# Designing a minibinder against Asp f 15

A binder that docks onto loops has a chemical bill to pay. Exposed backbone and polar side chains must give up their water, so the binder needs to supply replacement hydrogen bonds while also covering the greasy groups between them. That is the problem posed by this loop-rich site on the allergen Asp f 15 from Talaromyces.

The target sequence, possibly one domain of the protein: MKIPSTYPLVALLSLSPALAAKSKSTATFDTAYDNPSLSLSTVTCSNGEHGLVTRKYKVISDLPTRYVGGSPTVKAWNDPNCGACYALTYNHTKTVNVLAIDLAVGQFNVALSALNELTGGNAQDFGRVDVQYELVNPRECGMPAK

The starting 67-residue minibinder: QADKLKLAAAFAAYANAKGMSPEEEKKEFVAFVDEFMKENGITDPEELKEYLSPGMYQVYMEYKKSQ

In silico complex, binder last:
């Protein structure tokens, strides 16, 4: 095979993976996120400019969705990704929108109810599942648009 | 007990006002939790789950493992 000396670099760049894929992670659960009375003062996304307490939410049940948890995109206290909405897809067919309220290391860690919705009731049996995720509009989690 | 959860929120406000890096926040947060445990006679870290979210608990436990 002969590559022409004038082969445009632009043609190679047109094969950019920008058309390709959602990000990959795993998701597990923690039943603490199913507690409607969990104080948002205890989560990573508590106070500060991006915090949920700053936005006048006090406990999990004040949030517009029960599908909440920790996200690997939240790196620190007051992270800009606090309150972001992620569409988690399991088995390429089932999608659940999860509101990021907390840090999680290396994977999503969500309400048991959210992982059950994602897995058809198998969250406890599976423990942890492979997911694809993408950032979606905050309205998909019931939050005001940015 | 509820007053100690307010202390955790006060740490978050303090860290934000000081402009701490994520690494500095983690170290200072762990020090606050250690003092909270001492002041309340807590010797089993599992009790911290009553006061910390899963994410904040993980931060504490991961830091302690690395020492």
């Amino acid at each position: 095979m002969k590559i022409p000396s004038t082969y445009p670099l632009v043609a190679l760049l047109s094969l950019s993976p920008a058309l390709a894929a959602k990000s990959k992670s795993t998701a597990t659960f923690d039943t603490a996120y199913d507690n409607p009375s969990l104080s948002l003062s205890t989560v990573t996304c508590s106070n500060g400019e991006h915090g949920l307490v700053t936005r006048k939410y006090k406990v999990i049940s004040d949030l517009p969705t029960r599908y909440v948890g920790g996200s690997p995109t939240v790196k620190a206290w007051n992270d800009p990704n606090c309150g972001a909405c992620y569409a988690l897809t399991y088995n390429h067919t089932k999608t659940v929108n999860v509101l990021a309220i907390d840090l999680a290391v290396g994977q999503f860690n969500v309400a048991l109810s959210a992982l059950n919705e994602l897995t058809g009731g198998n969250a406890q049996d599976f423990g942890r599942v492979d997911v694809q995720y993408e950032l979606v509009n905050p309205r998909e989690c019931g939050m005001p648009a940015k | 007990q509820a007053d100690k959860l307010k202390l955790a929120a006060a740490f978050a406000a303090y860290a934000n006002a000081k402009g701490m890096s994520p690494e500095e926040e983690k170290k200072e947060f762990v020090a606050f939790v250690d003092e909270f445990m001492k002041e309340n006679g807590i010797t089993d870290p599992e009790e911290l789950k009553e006061y910390l979210s899963p994410g904040m608990y993980q931060v504490y436990m991961e830091y302690k493992k690395s020492q």

All the structures here are computer models, and every binding effect is predicted from them rather than measured.

At the start, the binder's A12, N16 and E25 meet the target's W77. The binder's stretch from S53 to V59, running into helix 4, lies across a patch that includes the target's Y33, V43, D102 and L103. Each variant is built on the running best and compared with it.

## 1. N16I/P22Y/S53V

The N16I/P22Y/S53V change seems to hurt predicted binding badly. The model cannot place this variant reliably. Previously, N16 touched the target's W77, P22 touched its A76, and S53 hydrogen-bonded to its T42 and D102. Valine lacks serine's hydroxyl, a plausible cost, though any of the substitutions could be responsible.

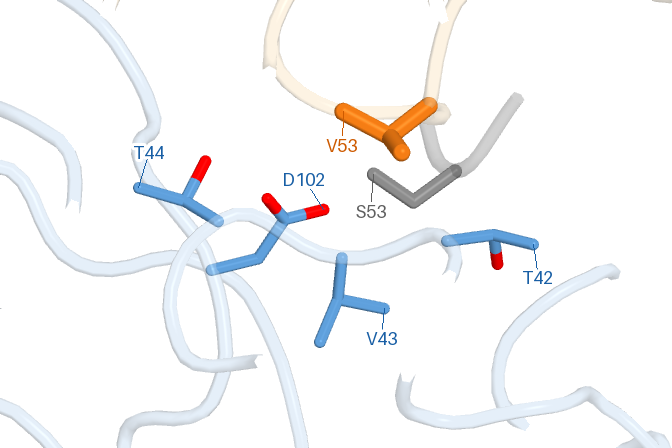
S53V near the target's T42, V43 and D102, with the old side chain gray, the new one orange and target residues blue. Here and below, any dashes link polar atoms that lie close in one sampled model; the description keeps to bonds found in a majority of the models.

## 2. A12N/E25Q/V59L

With A12N/E25Q/V59L installed, we expect a superior binder. N12 stays against the target's W77 and L59 against its L103, while Q25 only grazes W77, whose backbone E25 had hydrogen-bonded. The larger side chains at 12 and 59 may fill space better, but the contacts do not explain the gain. This becomes the running best.

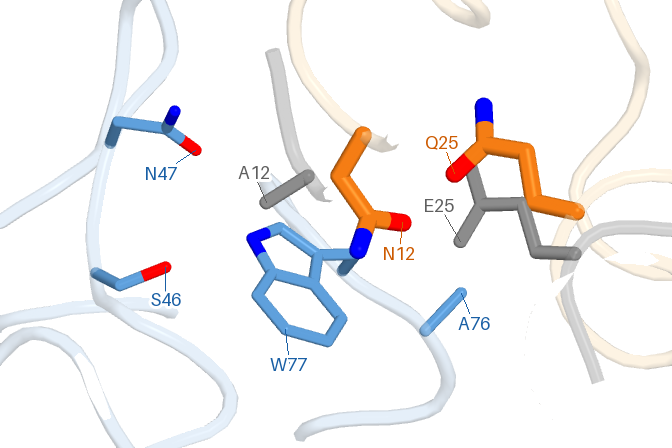
A12N and E25Q beside the target's S46, N47, A76 and W77.

## 3. F29D

Assessed by prediction, F29D falls far short of the running best. F29, in helix 2, had no persistent target contact, yet the variant has no dependable docked structure. A charge in a probably sheltered, hydrophobic position may disturb the binder's own fold.

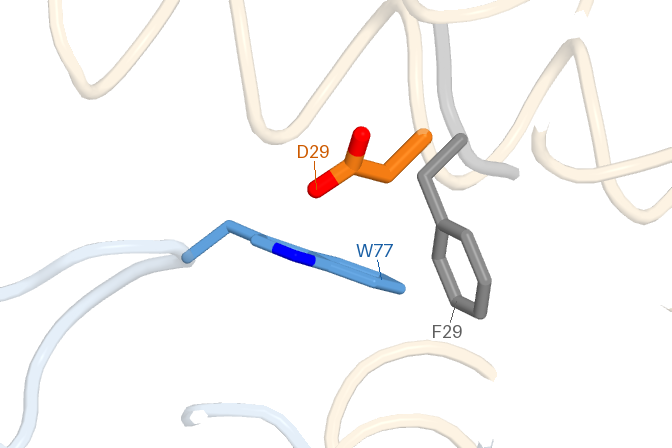
F29D near the target's W77, with the variant laid onto the earlier design's pose.

## 4. N16E/E46Q

The predicted consequence of N16E/E46Q is strengthened binding. N16 had drifted out of contact in the running best, whereas the longer E16 reaches the target's N47. Nearby, the binder's A9 meets the target's S41 and N12 hydrogen-bonds to that residue's backbone, although S53 loses a backbone bond to the target's T42. With the binder's Q46 away from the interface, E16 is the likelier contributor. Both carry forward.

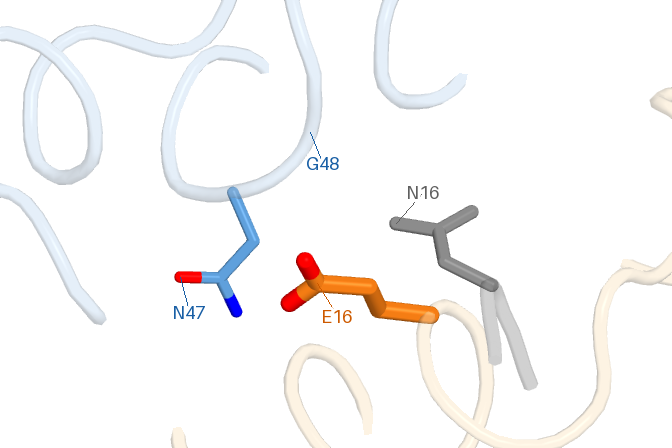
N16E by the target's N47 and G48, with the old binder laid onto the new pose.

## 5. A8E/A9H/E16Q

The A8E/A9H/E16Q change appears to do serious harm in the model. E8 still touches the target's T42, but H9 leaves its S41, and Q16 trades its N47 for W77. The binder's N12 also loses hydrogen bonds to S41 and W77. Larger residues replacing the alanines may keep helix 1 from seating closely.

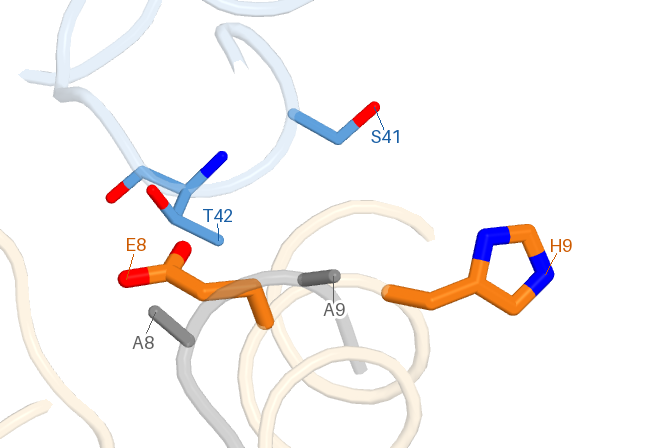
A8E and A9H beside the target's S41 and T42.

## 6. A8F/P54F/G55L

With A8F/P54F/G55L in place, the binder is predicted to be far inferior, and its position becomes uncertain. Previously, A8 lay against the target's T42, P54 nestled among its D30, A32 and Y33, and the G55 backbone hydrogen-bonded to its D102. Each substitution adds bulk at a close contact, so crowding is a reasonable guess.

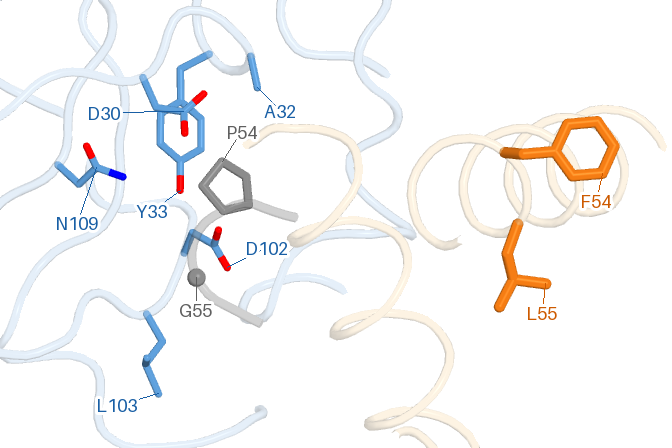
P54F and G55L near the target's D30, A32, Y33, D102 and L103, laid onto the earlier design's pose.

## 7. F11L/A13P/E62P

In the calculation, F11L/A13P/E62P underperforms the running best. F11 touched the target's W77, A13 brushed its N47 and E62 rested on its V105; none of the replacements keeps a contact. The binder shifts, and N12 loses hydrogen bonds to the target's S41 and S46. Proline cannot donate a helical hydrogen bond, so helices 1 and 4 may be distorted.

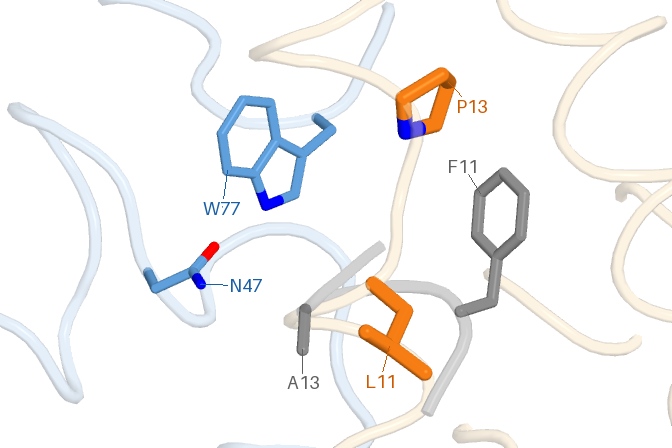
F11L and A13P near the target's N47 and W77.

## 8. N12T/F29Y/S53N/E62S

The expected result of N12T/F29Y/S53N/E62S is greatly weakened binding. T12 keeps hydrogen bonds to the target's S41 and N47 but loses those N12 made to its V43, S46 and W77. Y29 still touches the target's W77, N53 still bonds to its D102, and S62 nearly leaves its V105. The prime suspect is threonine, which lacks the reach of asparagine's amide.

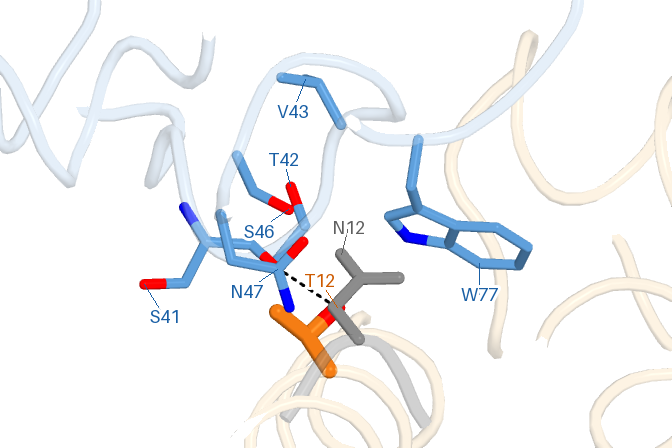
N12T among the target's S41, V43, S46, N47 and W77.

## 9. E16H/F29M

The E16H/F29M change looks harmful to predicted binding. H16 touches both N47 and W77 on the target, but M29 gives up the contact F29 had with W77. The binder's N12, M56 and L59 lose interactions with that tryptophan too, while A15 gains one. Poorer overall packing around the ring may be the cost.

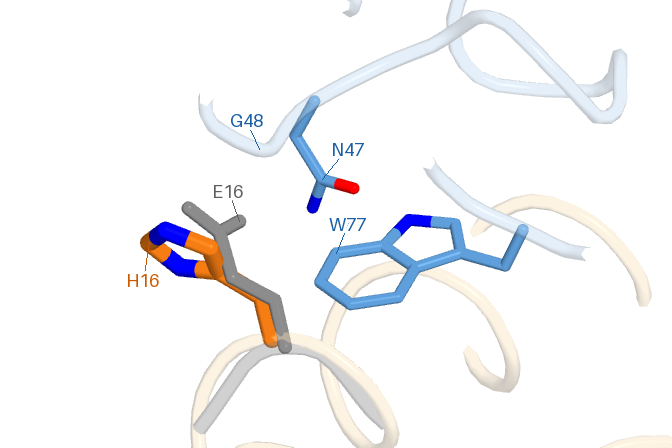
E16H beside the target's N47, G48 and W77.

## 10. E50D

With E50D installed, the model gives an equivalent binder. Neither side chain at this helix 3 position has a lasting target contact, and the charge is unchanged. The running best keeps E50.

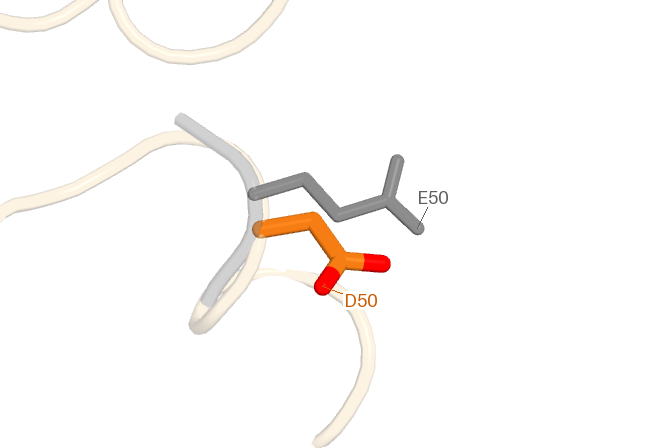
E50D, with no target residue close enough to draw.

## 11. L5Y/A17E/F29L/E62A

By prediction, L5Y/A17E/F29L/E62A outperforms the running best. L5 touched the target's T42, and the larger Y5 also reaches its L38, a useful hydrophobic partner for an aromatic ring. E17 makes no contact, L29 withdraws from the target's W77, and A62 only skims its V105. Meanwhile, the binder's A15 meets W77 and E16 gains a hydrogen bond to the target's N47, though N12 loses its bond to W77. Tyrosine is an appealing explanation, but it is not tested alone. All four carry forward.

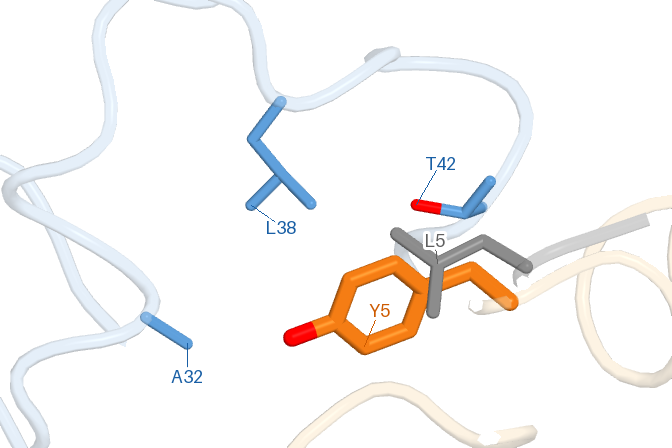
L5Y beside the target's A32, L38 and T42.

## 12. E16Q

The computed consequence of E16Q is preserved binding. Like glutamate, glutamine hydrogen-bonds to the target's N47 and lies against its W77. A bond to the target's G48 backbone goes, while the binder's M20 gains contact with W77. Length and hydrogen bonding apparently matter more than charge here. E16 stays.

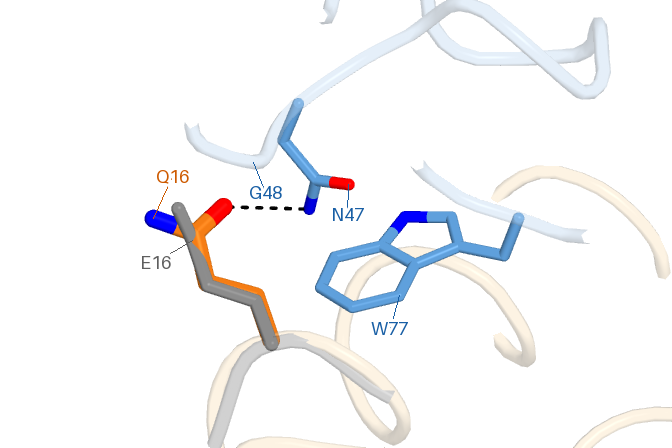
E16Q beside the target's N47, G48 and W77.

## 13. V33S

The V33S change seems to help predicted binding. Neither valine nor serine at this helix 2 position holds a target contact, so the interface offers no explanation. A smaller side chain might let the binder's helices settle differently. This is the new running best.

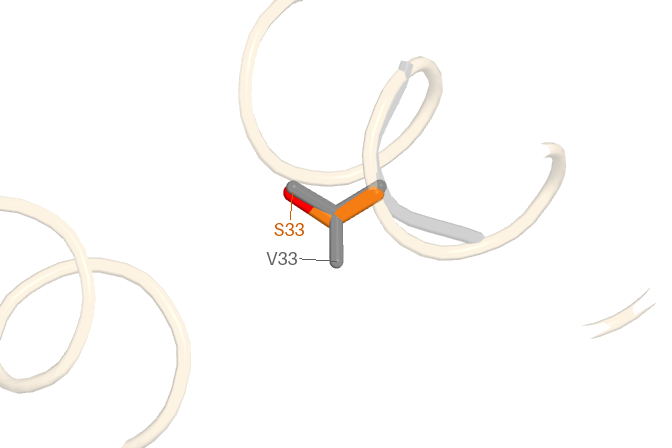
V33S, with no target residue close enough to draw.

## 14. G55A

With G55A installed, we expect a much poorer binder. A55 presses against the target's D102 and L103, and the backbone hydrogen bond from G55 to D102 disappears. The neighboring S53 loses its hold on the target's V43 and D102, and P54 leaves the target's A32. Even a methyl group appears enough to wedge this patch apart.

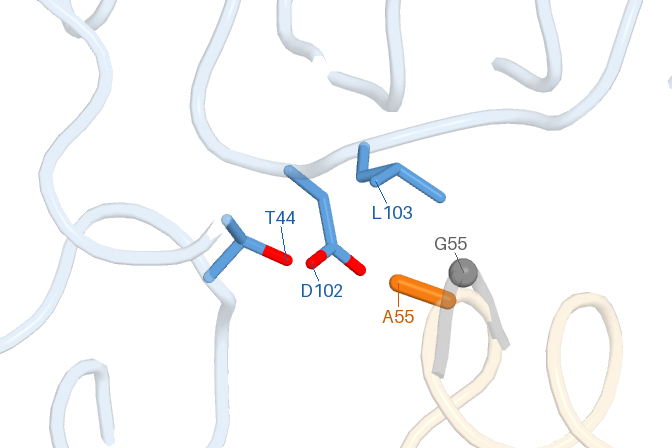
G55A against the target's T44, D102 and L103.

## 15. A15I/G55F

As modelled, A15I/G55F trails the running best by a wide margin, with no trustworthy docking arrangement. A15 had rested on the target's W77, and G55 had bonded to its D102. If alanine is too large at 55, phenylalanine probably is too, which leaves the effect of I15 unknown.

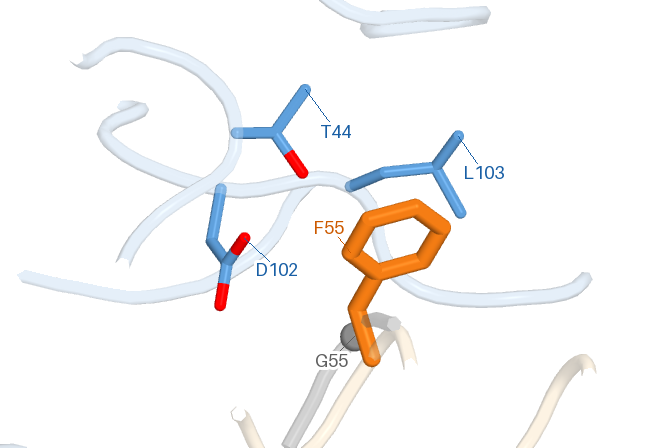
G55F near the target's T44, D102 and L103, laid onto the earlier design's pose.

## 16. M56N

The predicted effect of M56N is sharply weakened binding. M56 lightly brushes the target's T42, V43, T44, D102 and L103. N56 grazes only T44 and L103, and the binder's L59 loses the target's V105. Methionine may act as a flexible, greasy filler that a short polar amide cannot replace, so faint contacts need not mean a dispensable residue.

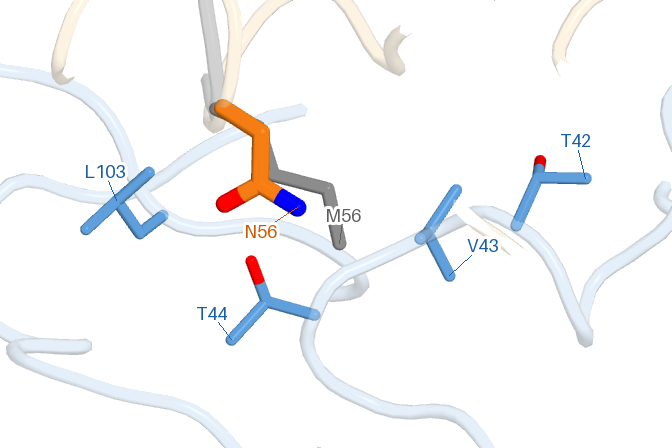
M56N among the target's T42, V43, T44 and L103.

## 17. Y5F/A8T/N12G/E16D

The Y5F/A8T/N12G/E16D change seems to hurt modelled binding. T8 gains a hydrogen bond to the target's T42 backbone, but F5 slips off the target's L38 and T42. G12 loses all of asparagine's hydrogen bonds, and the shorter D16 keeps the target's W77 while losing its N47 and G48. The dismantled polar network probably outweighs the new bond.

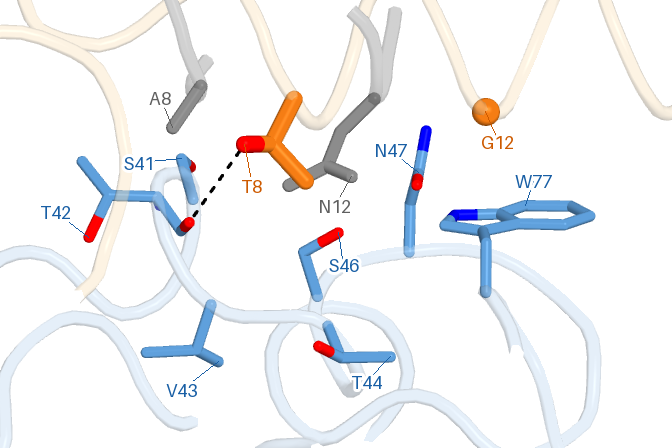
N12G and A8T along the target's S41, T42, V43, S46, N47 and W77.

## 18. N12T/S53L/P54H/M56L

With N12T/S53L/P54H/M56L in place, the prediction is a far inferior binder with no settled position. The substitutions remove N12's amide, S53's hydroxyl facing the target's D102, and P54's ring beside the target's Y33, while reshaping the filler at 56. Both ends of the interface change, so blame cannot be assigned.

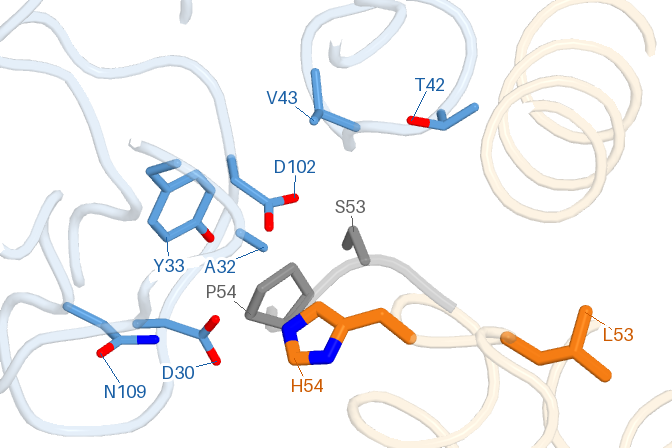
P54H and S53L near the target's D30, A32, Y33, V43 and D102, laid onto the earlier design's pose.

## 19. N12Y/Q25V/S53Y/G55I

Assessed in the model, N12Y/Q25V/S53Y/G55I ranks far below the running best and cannot be docked with certainty. Bulky residues replace N12, S53 and G55, all close hydrogen-bonding partners of the target. Valine also lacks the amide of Q25, which by this stage bonds to the target's W77 backbone. Crowding at 55 alone could account for the loss.

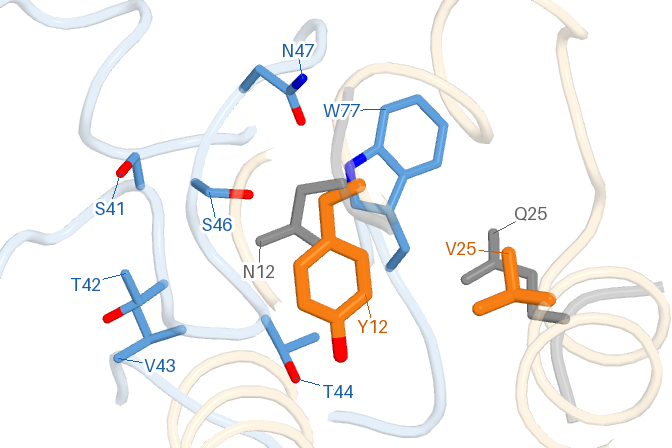
N12Y and Q25V near the target's S41, V43, S46, N47 and W77, laid onto the earlier design's pose.

## What this target wants

The overall best is variant 13, which carries L5Y/A12N/N16E/A17E/E25Q/F29L/V33S/E46Q/V59L/E62A. Its interface is modelled with confidence, and it is predicted to bind far better than the starting design.

Its sequence: QADKYKLAAAFNAYAEEKGMSPEEQKKELVAFSDEFMKENGITDPQELKEYLSPGMYQLYMAYKKSQ

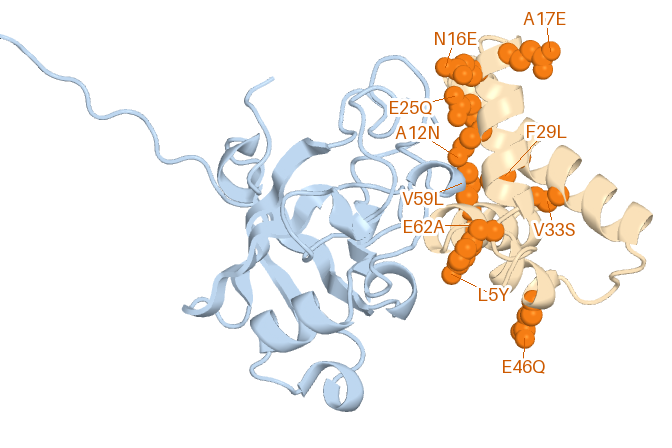
The final complex, with the target pale blue, the binder pale orange and side chains that differ from the start shown as orange spheres.

Along helix 1, the predictions favor polar side chains with the right reach. Asparagine at 12 hydrogen-bonds with the target's loop from S41 to N47, and glutamate or glutamine at 16 engages the target's N47. The binder's A15 and Q25 help enclose the target's W77, while Y5 and a small residue at 8 cover its L38 and T42. Most of these preferences rest on combined substitutions and remain tentative.

Around the target's D102, the predictions favor a close fit: serine at 53, proline at 54 and, most clearly, glycine at 55. Methionine at 56 does much better than asparagine, and Q58 and L59 complete the interface at the target's L103 and V105. Away from the target, they favor serine over valine at binder position 33.

The models argue against any side chain at 55, a short polar residue at 56 and aspartate at 29. More tentatively, they disfavor replacing N12, adding bulk at 8, 9, 53 or 54, and putting proline inside the contacting helices.